The starting design was an antibody Fv modelled against a DUF5615 domain-containing protein from Nostocales, where it sat across a helix and the loops beside it.

Target sequence: MARLLADEQFPRHAVELLRTFGHDVLTIQEAGKAGISDDMVLDFATLENRAVLTINRRDFFKLHKIKPDHAGIIACKDDLVWNRLATNINTVIFPESTLTGKVFRVNRFSSTTA

Starting design: VH: QVQLQESGPGLVKPSETLSLTCTVSGFSISGPLWHWVRQAPGKGLEWLGVITSTGITNYNTPFTSRLTISVDTSKNQFSLKLSSVTAADTAVYYCARDTFYSFAHWGQGTLVTVSS VL: EIVLTQSPDFQSVTPKEKVTITCRASQSAGTNLHWYQQKPDQSPKLLIKHVSKLESGIPSRFSGSGSGTDFTLTINSLEAEDAATYYCQQLHGTPWTFGQGTKLEIK

Nothing here was measured: every structure and every effect on binding came from a predictive model. HC and LC mark the binder's heavy and light chains, each numbered sequentially rather than by an antibody scheme.

HC T52 and T54, in CDR-H2, hydrogen-bonded to D43 on the target helix, while HC I56 lay against target M40 and F44. HC L33, V50, T52 and N58 gathered around target L47. From CDR-H3, HC Y101 bridged the helix and the neighbouring loops, and HC F100 rested on those loops. LC H92 added a backbone hydrogen bond to target N49. This design was the first running best.

## Trial 1: HC T54S

HC T54S removed a methyl group from a threonine that touched target D39, M40 and D43. Predicted affinity was about level, and the running best stood. Serine kept the side-chain and backbone hydrogen bonds to target D43 but lost the packing, suggesting that the methyl contributed little.

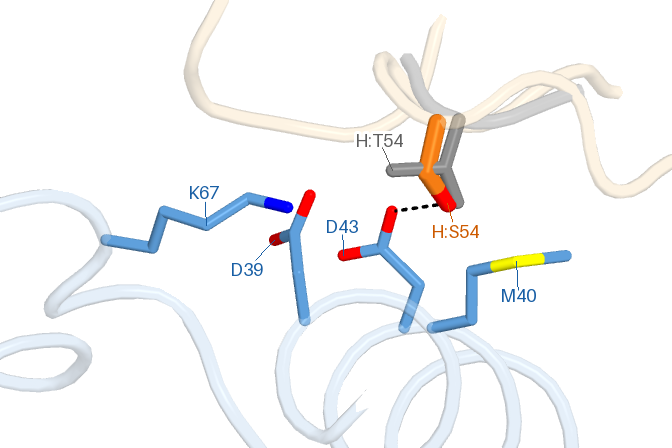
HC T54S, with the old side chain in gray, the new one in orange, and target D39, M40, D43 and K67 in blue. The close-ups each come from a single predicted structure, whose polar contacts are dashed; a bond that most other predictions lack is treated as absent in the text.

## Trial 2: HC T52K and HC Y101H

HC T52K replaced a threonine that bonded to target D43 and touched L47. HC Y101H replaced a tyrosine that hydrogen-bonded to the target T46 backbone and nestled among T46, N49, A71 and T100. Predicted affinity fell sharply, and both mutations were dropped. The model could not place this variant reliably. Lysine may have been too long despite its complementary charge, or histidine too short, but the effects could not be separated.

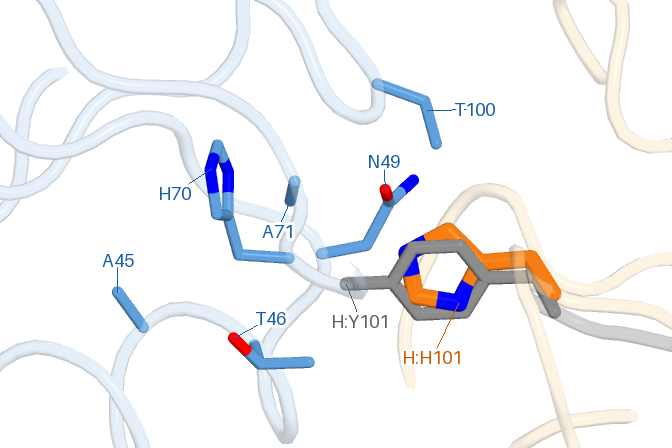
HC Y101H beside target T46, N49, A71 and T100.

## Trial 3: HC L33W and LC T31S

HC L33W enlarged a CDR-H1 leucine lying against target T46 and L47, while LC T31S altered a CDR-L1 residue with no consistent target contact. The pair ranked far lower and was set aside. No dependable complex emerged. Crowding of the helix by tryptophan seemed the likelier cause, though neither mutation was tested alone.

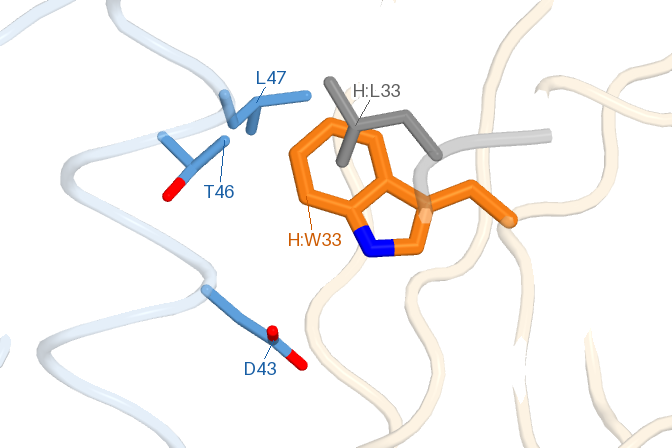
HC L33W near target D43, T46 and L47.

## Trial 4: HC N58T and HC F100N

HC N58T changed a neighbour of target L47, and HC F100N removed the ring resting on target P68, D69 and T100. The ranking hardly moved, so neither was kept.

HC T58 still touched target L47 and bonded to E48, whereas HC N100 made no lasting contact. LC H92 engaged target R3, and LC T94 bonded to target E48, but HC T54 and Y101 each lost part of their hold. Gains and losses may have cancelled.

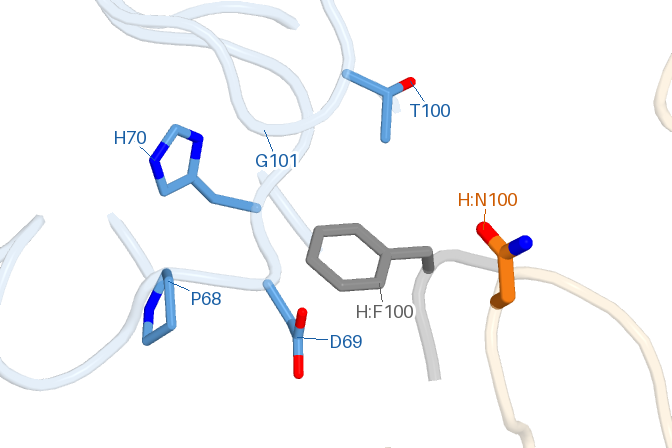
HC F100N with target P68, D69 and T100.

## Trial 5: HC Y101W

HC Y101W put a larger aromatic group in place of the tyrosine bonded to the target T46 backbone. By the model, the variant was much less likely to bind, and it was discarded. Its position on the target was uncertain. Tryptophan lacks the hydroxyl and has a different shape, so aromatic character alone appeared insufficient here.

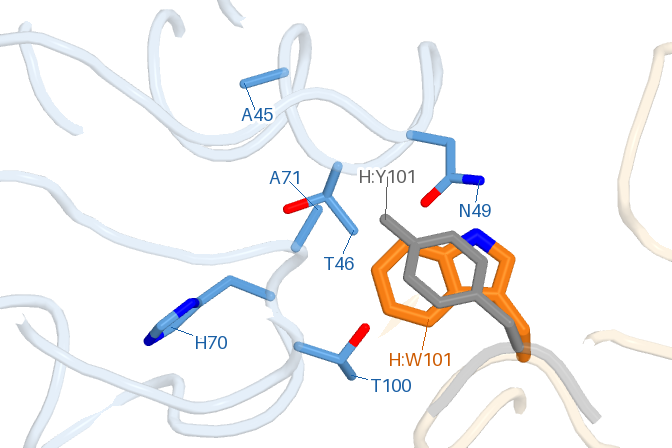
HC Y101W among target T46, N49, H70 and A71.

## Trial 6: HC Y101L and LC H92S

HC Y101L removed both ring and hydroxyl from that tyrosine, and LC H92S changed the CDR-L3 residue with a backbone hydrogen bond to target N49. A large predicted loss followed, and neither went forward. The model found no convincing arrangement. Leucine cannot make the tyrosine's side-chain hydrogen bond, which was a plausible cause, although the serine may have contributed.

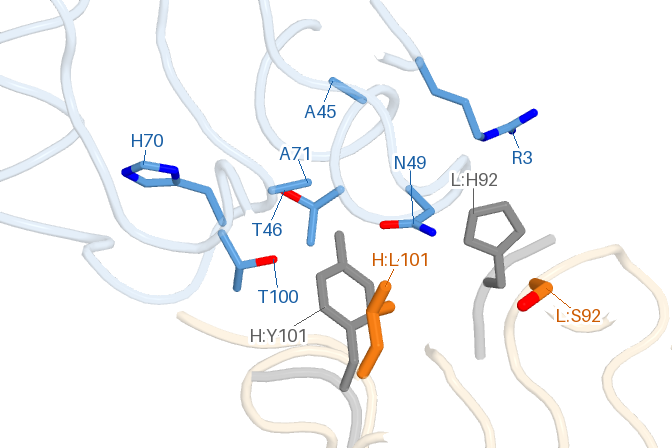
HC Y101L and LC H92S with target R3, T46, N49 and A71.

## Trial 7: HC V50D

HC V50D introduced a charge where a CDR-H2 valine met target L47. Predicted affinity dropped steeply, so valine stayed. There was no reliable structure to inspect, but burying a carboxylate against leucine would probably strip away its water without supplying a polar partner.

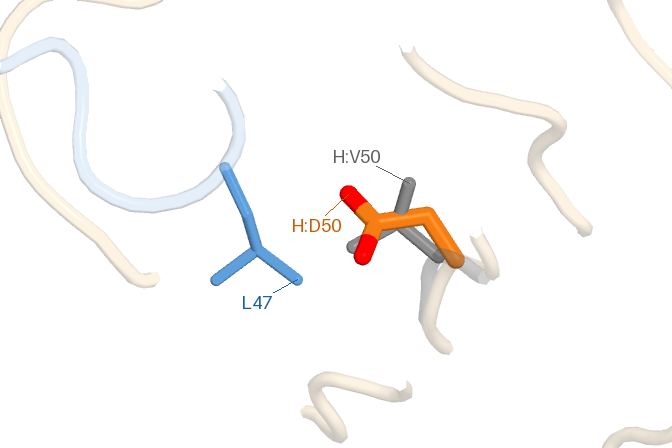
HC V50D, laid onto the earlier design's pose, beside target L47.

## Trial 8: HC T52N

HC T52N substituted an amide for the threonine that bonded to target D43 and leaned on D43 and L47. This ranked far lower and was not retained. The complex could not be modelled with confidence. Asparagine can also donate hydrogen bonds, so the position seemed to need threonine's particular reach and branched shape, beyond mere polarity.

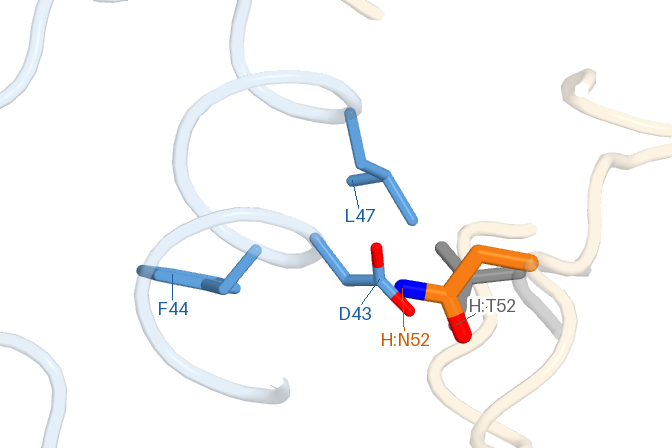
HC T52N, overlaid on the earlier design's pose, with target D43, F44 and L47.

## Trial 9: HC I56L

HC I56L moved the branch point of the side chain lying against target M40 and F44. Predicted affinity rose, and the variant became the running best. Leucine preserved those contacts and also reached target D43. Since the two residues match in size and are similarly hydrophobic, a closer fit to the helix was the likely reason.

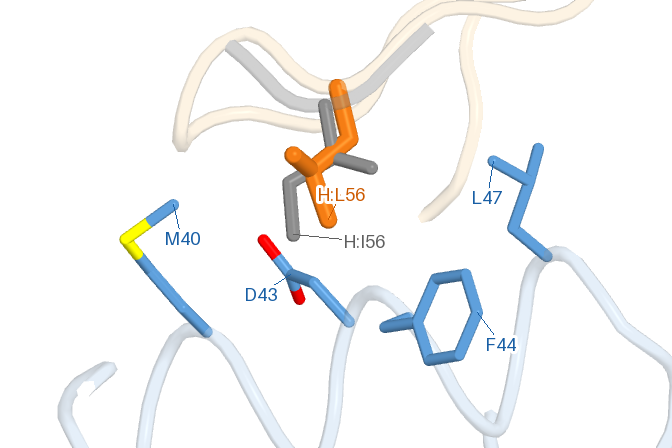
HC I56L against target M40, D43 and F44.

## Trial 10: LC N32Y

LC N32Y enlarged a CDR-L1 residue that only grazed target N49. The model judged binding about as likely as before, and the mutation was left out. Tyrosine settled against target N49 and hydrogen-bonded to target T100, while the backbone bond to N49 passed from LC H92 to LC L91. The contacts did not explain why these additions brought no benefit.

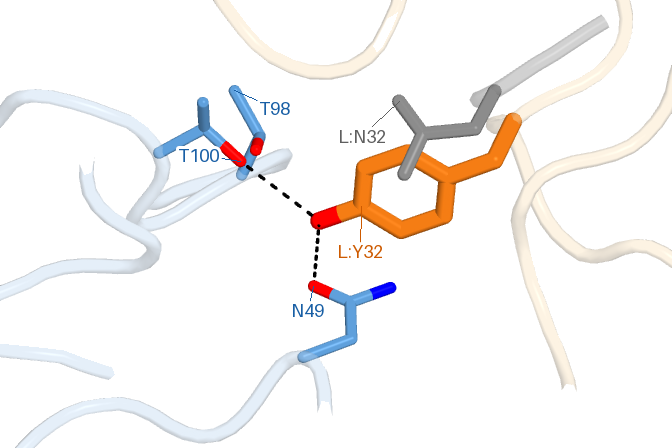
LC N32Y near target N49, T98 and T100.

## Trial 11: HC L56Y and HC R97G

HC L56Y placed a ring where leucine met target M40, D43 and F44. HC R97G removed a CDR-H3 arginine that, in the running best, formed a salt bridge with target D69. The predicted loss was large, and both were rejected. No trustworthy placement was obtained. Tyrosine may have crowded the helix, while glycine gave up the charge pair and may have loosened the loop.

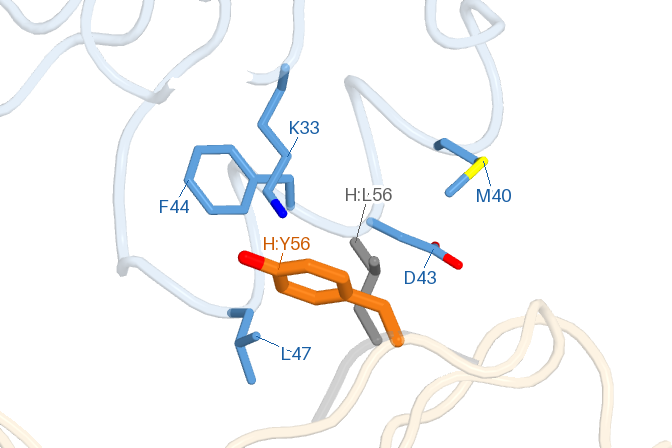
HC L56Y, set onto the earlier design's pose, with target M40, D43 and F44.

## Trial 12: HC N58A and HC D98Q

HC N58A shortened a residue that by now only brushed target L47, and HC D98Q neutralized a CDR-H3 aspartate at the fringe of target D69. Together they produced a large predicted gain and entered the running best.

Alanine sat against target L47, and glutamine lightly touched target T46 and D69. Backbone hydrogen bonds appeared from HC F100 to target D69 and from LC L91 to target N49. Meanwhile HC P32 lost contact with target D69, and HC T54 lost its backbone bond to target D43. Relief of repulsion between the aspartates was a plausible explanation, but neither mutation was isolated.

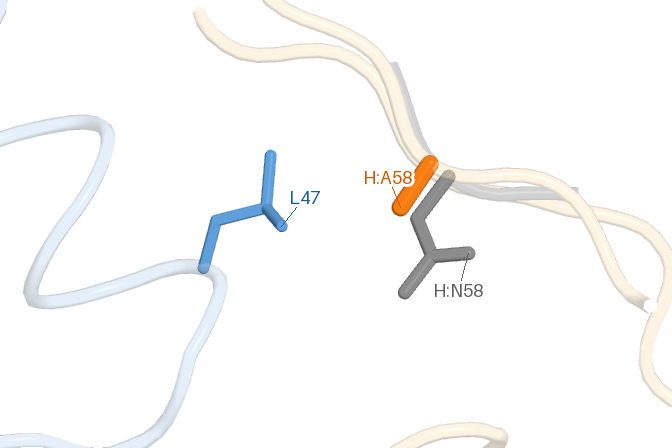
HC N58A next to target L47.

## Trial 13: HC T99K

HC T99K added a positive charge at a CDR-H3 position in marginal contact with target D69. Predicted affinity held steady, and threonine remained. Lysine stayed just as peripheral and formed no salt bridge, though HC T54 regained its backbone bond to target D43. A nearby opposite charge was apparently not enough.

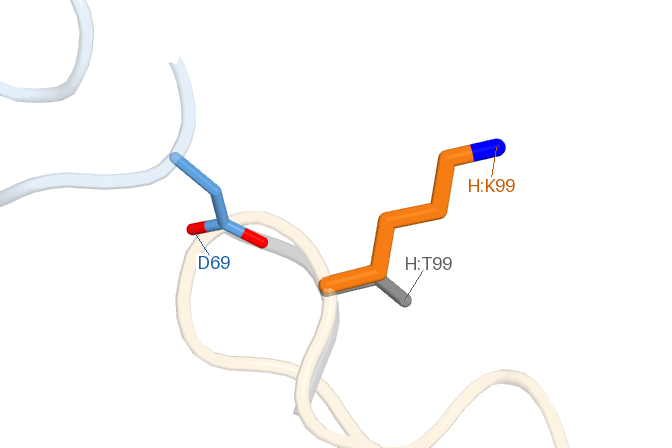
HC T99K near target D69.

## Trial 14: HC P32H and HC A58N

HC P32H replaced a CDR-H1 proline that no longer made regular target contact, and HC A58N restored asparagine where alanine touched target L47. The variant ranked higher and became the running best.

Histidine just reached target D69, and asparagine maintained contact with target L47. Such small differences did not explain the gain or show which mutation caused it. Alanine was evidently dispensable in this setting, which hinted that HC D98Q had mattered more in trial 12.

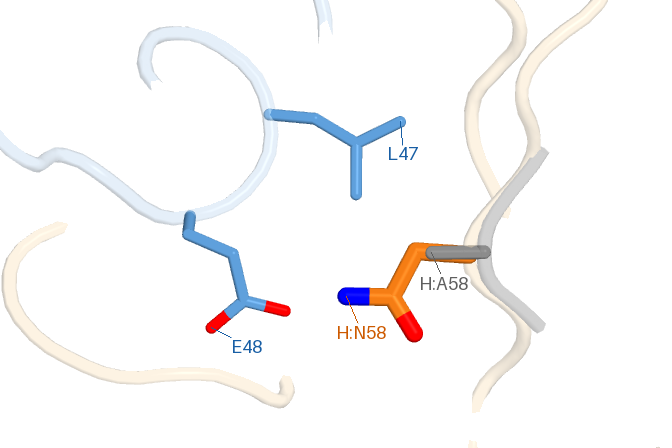
HC A58N beside target L47 and E48.

## Trial 15: HC Y101W and LC W96Y

HC Y101W again replaced the tyrosine bonded to the target T46 backbone, now alongside LC W96Y, at a CDR-L3 tryptophan resting on target N49. Predicted affinity fell a long way, leaving the running best unchanged.

HC W101 kept the tyrosine's neighbours but lacked its hydrogen bond, and LC Y96 only skimmed target L47. Backbone bonds from LC L91 to target N49 and from LC H92 to target R3 disappeared, as did contact between HC F100 and target G101. Either mutation could have unsettled this region.

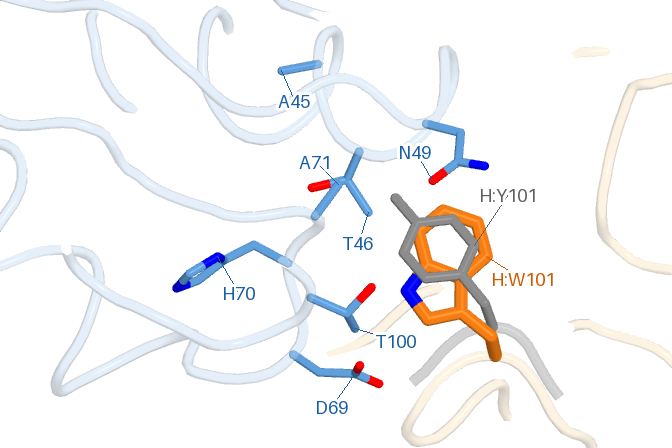
HC Y101W with target T46, N49, A71 and T100.

## Trial 16: HC F100M

HC F100M put a flexible side chain in place of the ring spanning target P68, D69, T100 and G101. It ranked about the same, and phenylalanine was retained. Methionine covered much of that surface but lost target P68 and the backbone bond to D69, while LC H92 lost its backbone bond to target R3. As in trial 4, the ring appeared replaceable.

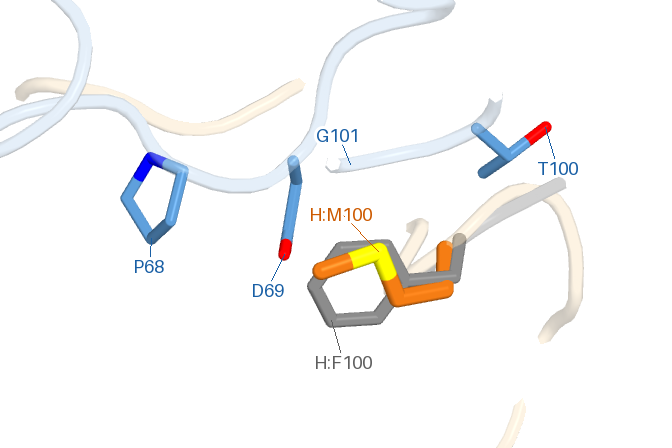
HC F100M beside target P68, D69, T100 and G101.

## Trial 17: HC T54D and HC Y101E

HC T54D replaced a threonine that touched target M40 and bonded to D43, and HC Y101E replaced the tyrosine bonded to the target T46 backbone. Binding became far less likely, by the model, and both were dropped. The complex had no well-defined arrangement. Aspartate would probably repel target D43, and a charged glutamate could neither mimic the ring nor donate a hydrogen bond. Either might have sufficed.

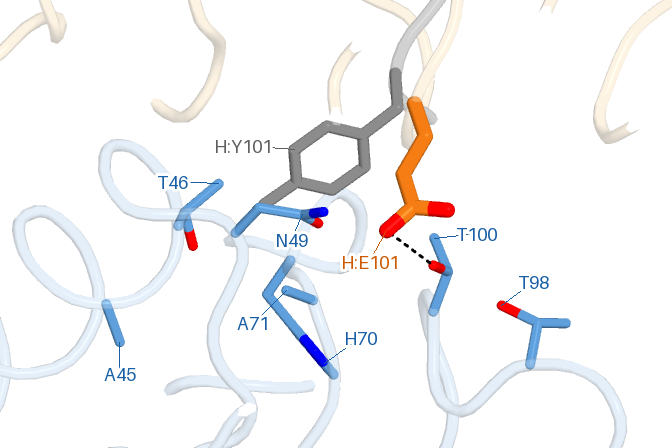
HC Y101E among target T46, N49, A71 and T100.

## Trial 18: HC Y101W

HC Y101W was made alone in the running best, where tyrosine still bonded to the target T46 backbone and touched T46, N49, A71 and T100. The result was a large predicted loss, and tyrosine stayed.

Tryptophan kept those neighbours and added target H70, bonding to its backbone instead of that of T46. Next door, HC F100 lost its packing against target P68, D69 and T100. Given the tolerance at HC position 100, the missing bond to target T46 or a shifted loop seemed the likelier cause. This mutation alone could also have accounted for the loss in trial 15.

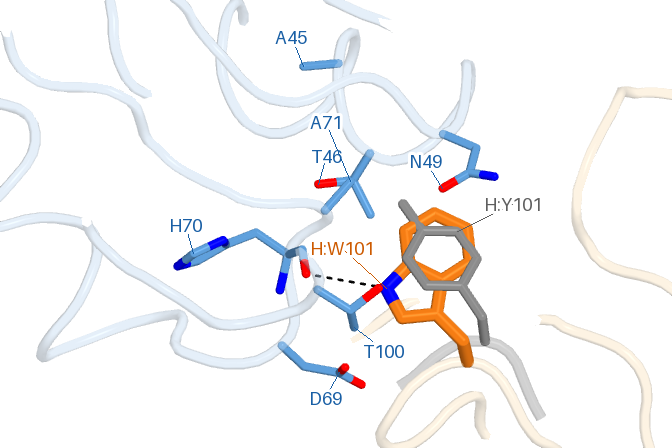
HC Y101W near target T46, N49, D69, H70 and A71.

## The final design and what the target favors

The best design overall came from trial 14 and ranked far higher than the start. It carried HC P32H, I56L and D98Q, with HC position 58 back at asparagine and the light chain unchanged.

Final design: VH: QVQLQESGPGLVKPSETLSLTCTVSGFSISGHLWHWVRQAPGKGLEWLGVITSTGLTNYNTPFTSRLTISVDTSKNQFSLKLSSVTAADTAVYYCARQTFYSFAHWGQGTLVTVSS VL: EIVLTQSPDFQSVTPKEKVTITCRASQSAGTNLHWYQQKPDQSPKLLIKHVSKLESGIPSRFSGSGSGTDFTLTINSLEAEDAATYYCQQLHGTPWTFGQGTKLEIK

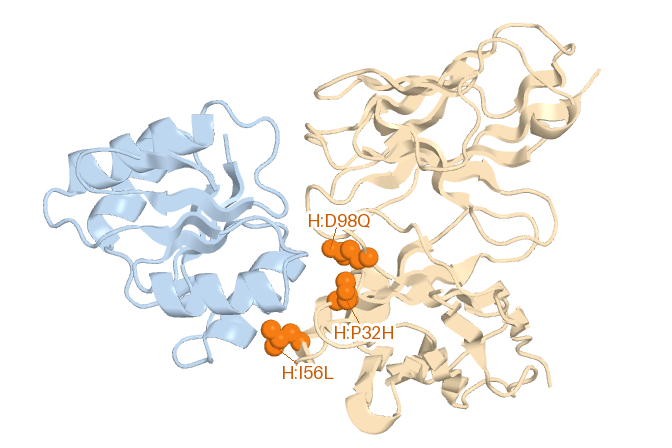
The whole final complex, with the target in pale blue, the binder in pale orange and the side chains that differ from the start as orange spheres.

Most consistently, the predictions favored tyrosine at HC 101, with its ring between the target's helix and loops and a hydrogen bond to the target T46 backbone. Along the helix, they favored threonine at HC 52 and a small hydroxyl residue at HC 54 for target D43, compact hydrophobic residues at HC 50 and probably HC 33 for target L47, and leucine at HC 56 for target M40 and F44. LC L91, H92 and W96 supported the interface around target N49 and R3.

Near target D69, the preferred combination had neutral glutamine at HC 98, histidine at HC 32 and arginine at HC 97, although each position was varied only in a pair. HC 99, HC 100 and LC 32 tolerated the changes tried. The predictions argued against replacing HC Y101, lengthening HC T52 or burying a charge against target L47. Less certainly, they also disfavored large rings at HC 33 or 56 and acidic side chains facing target D43 or D69.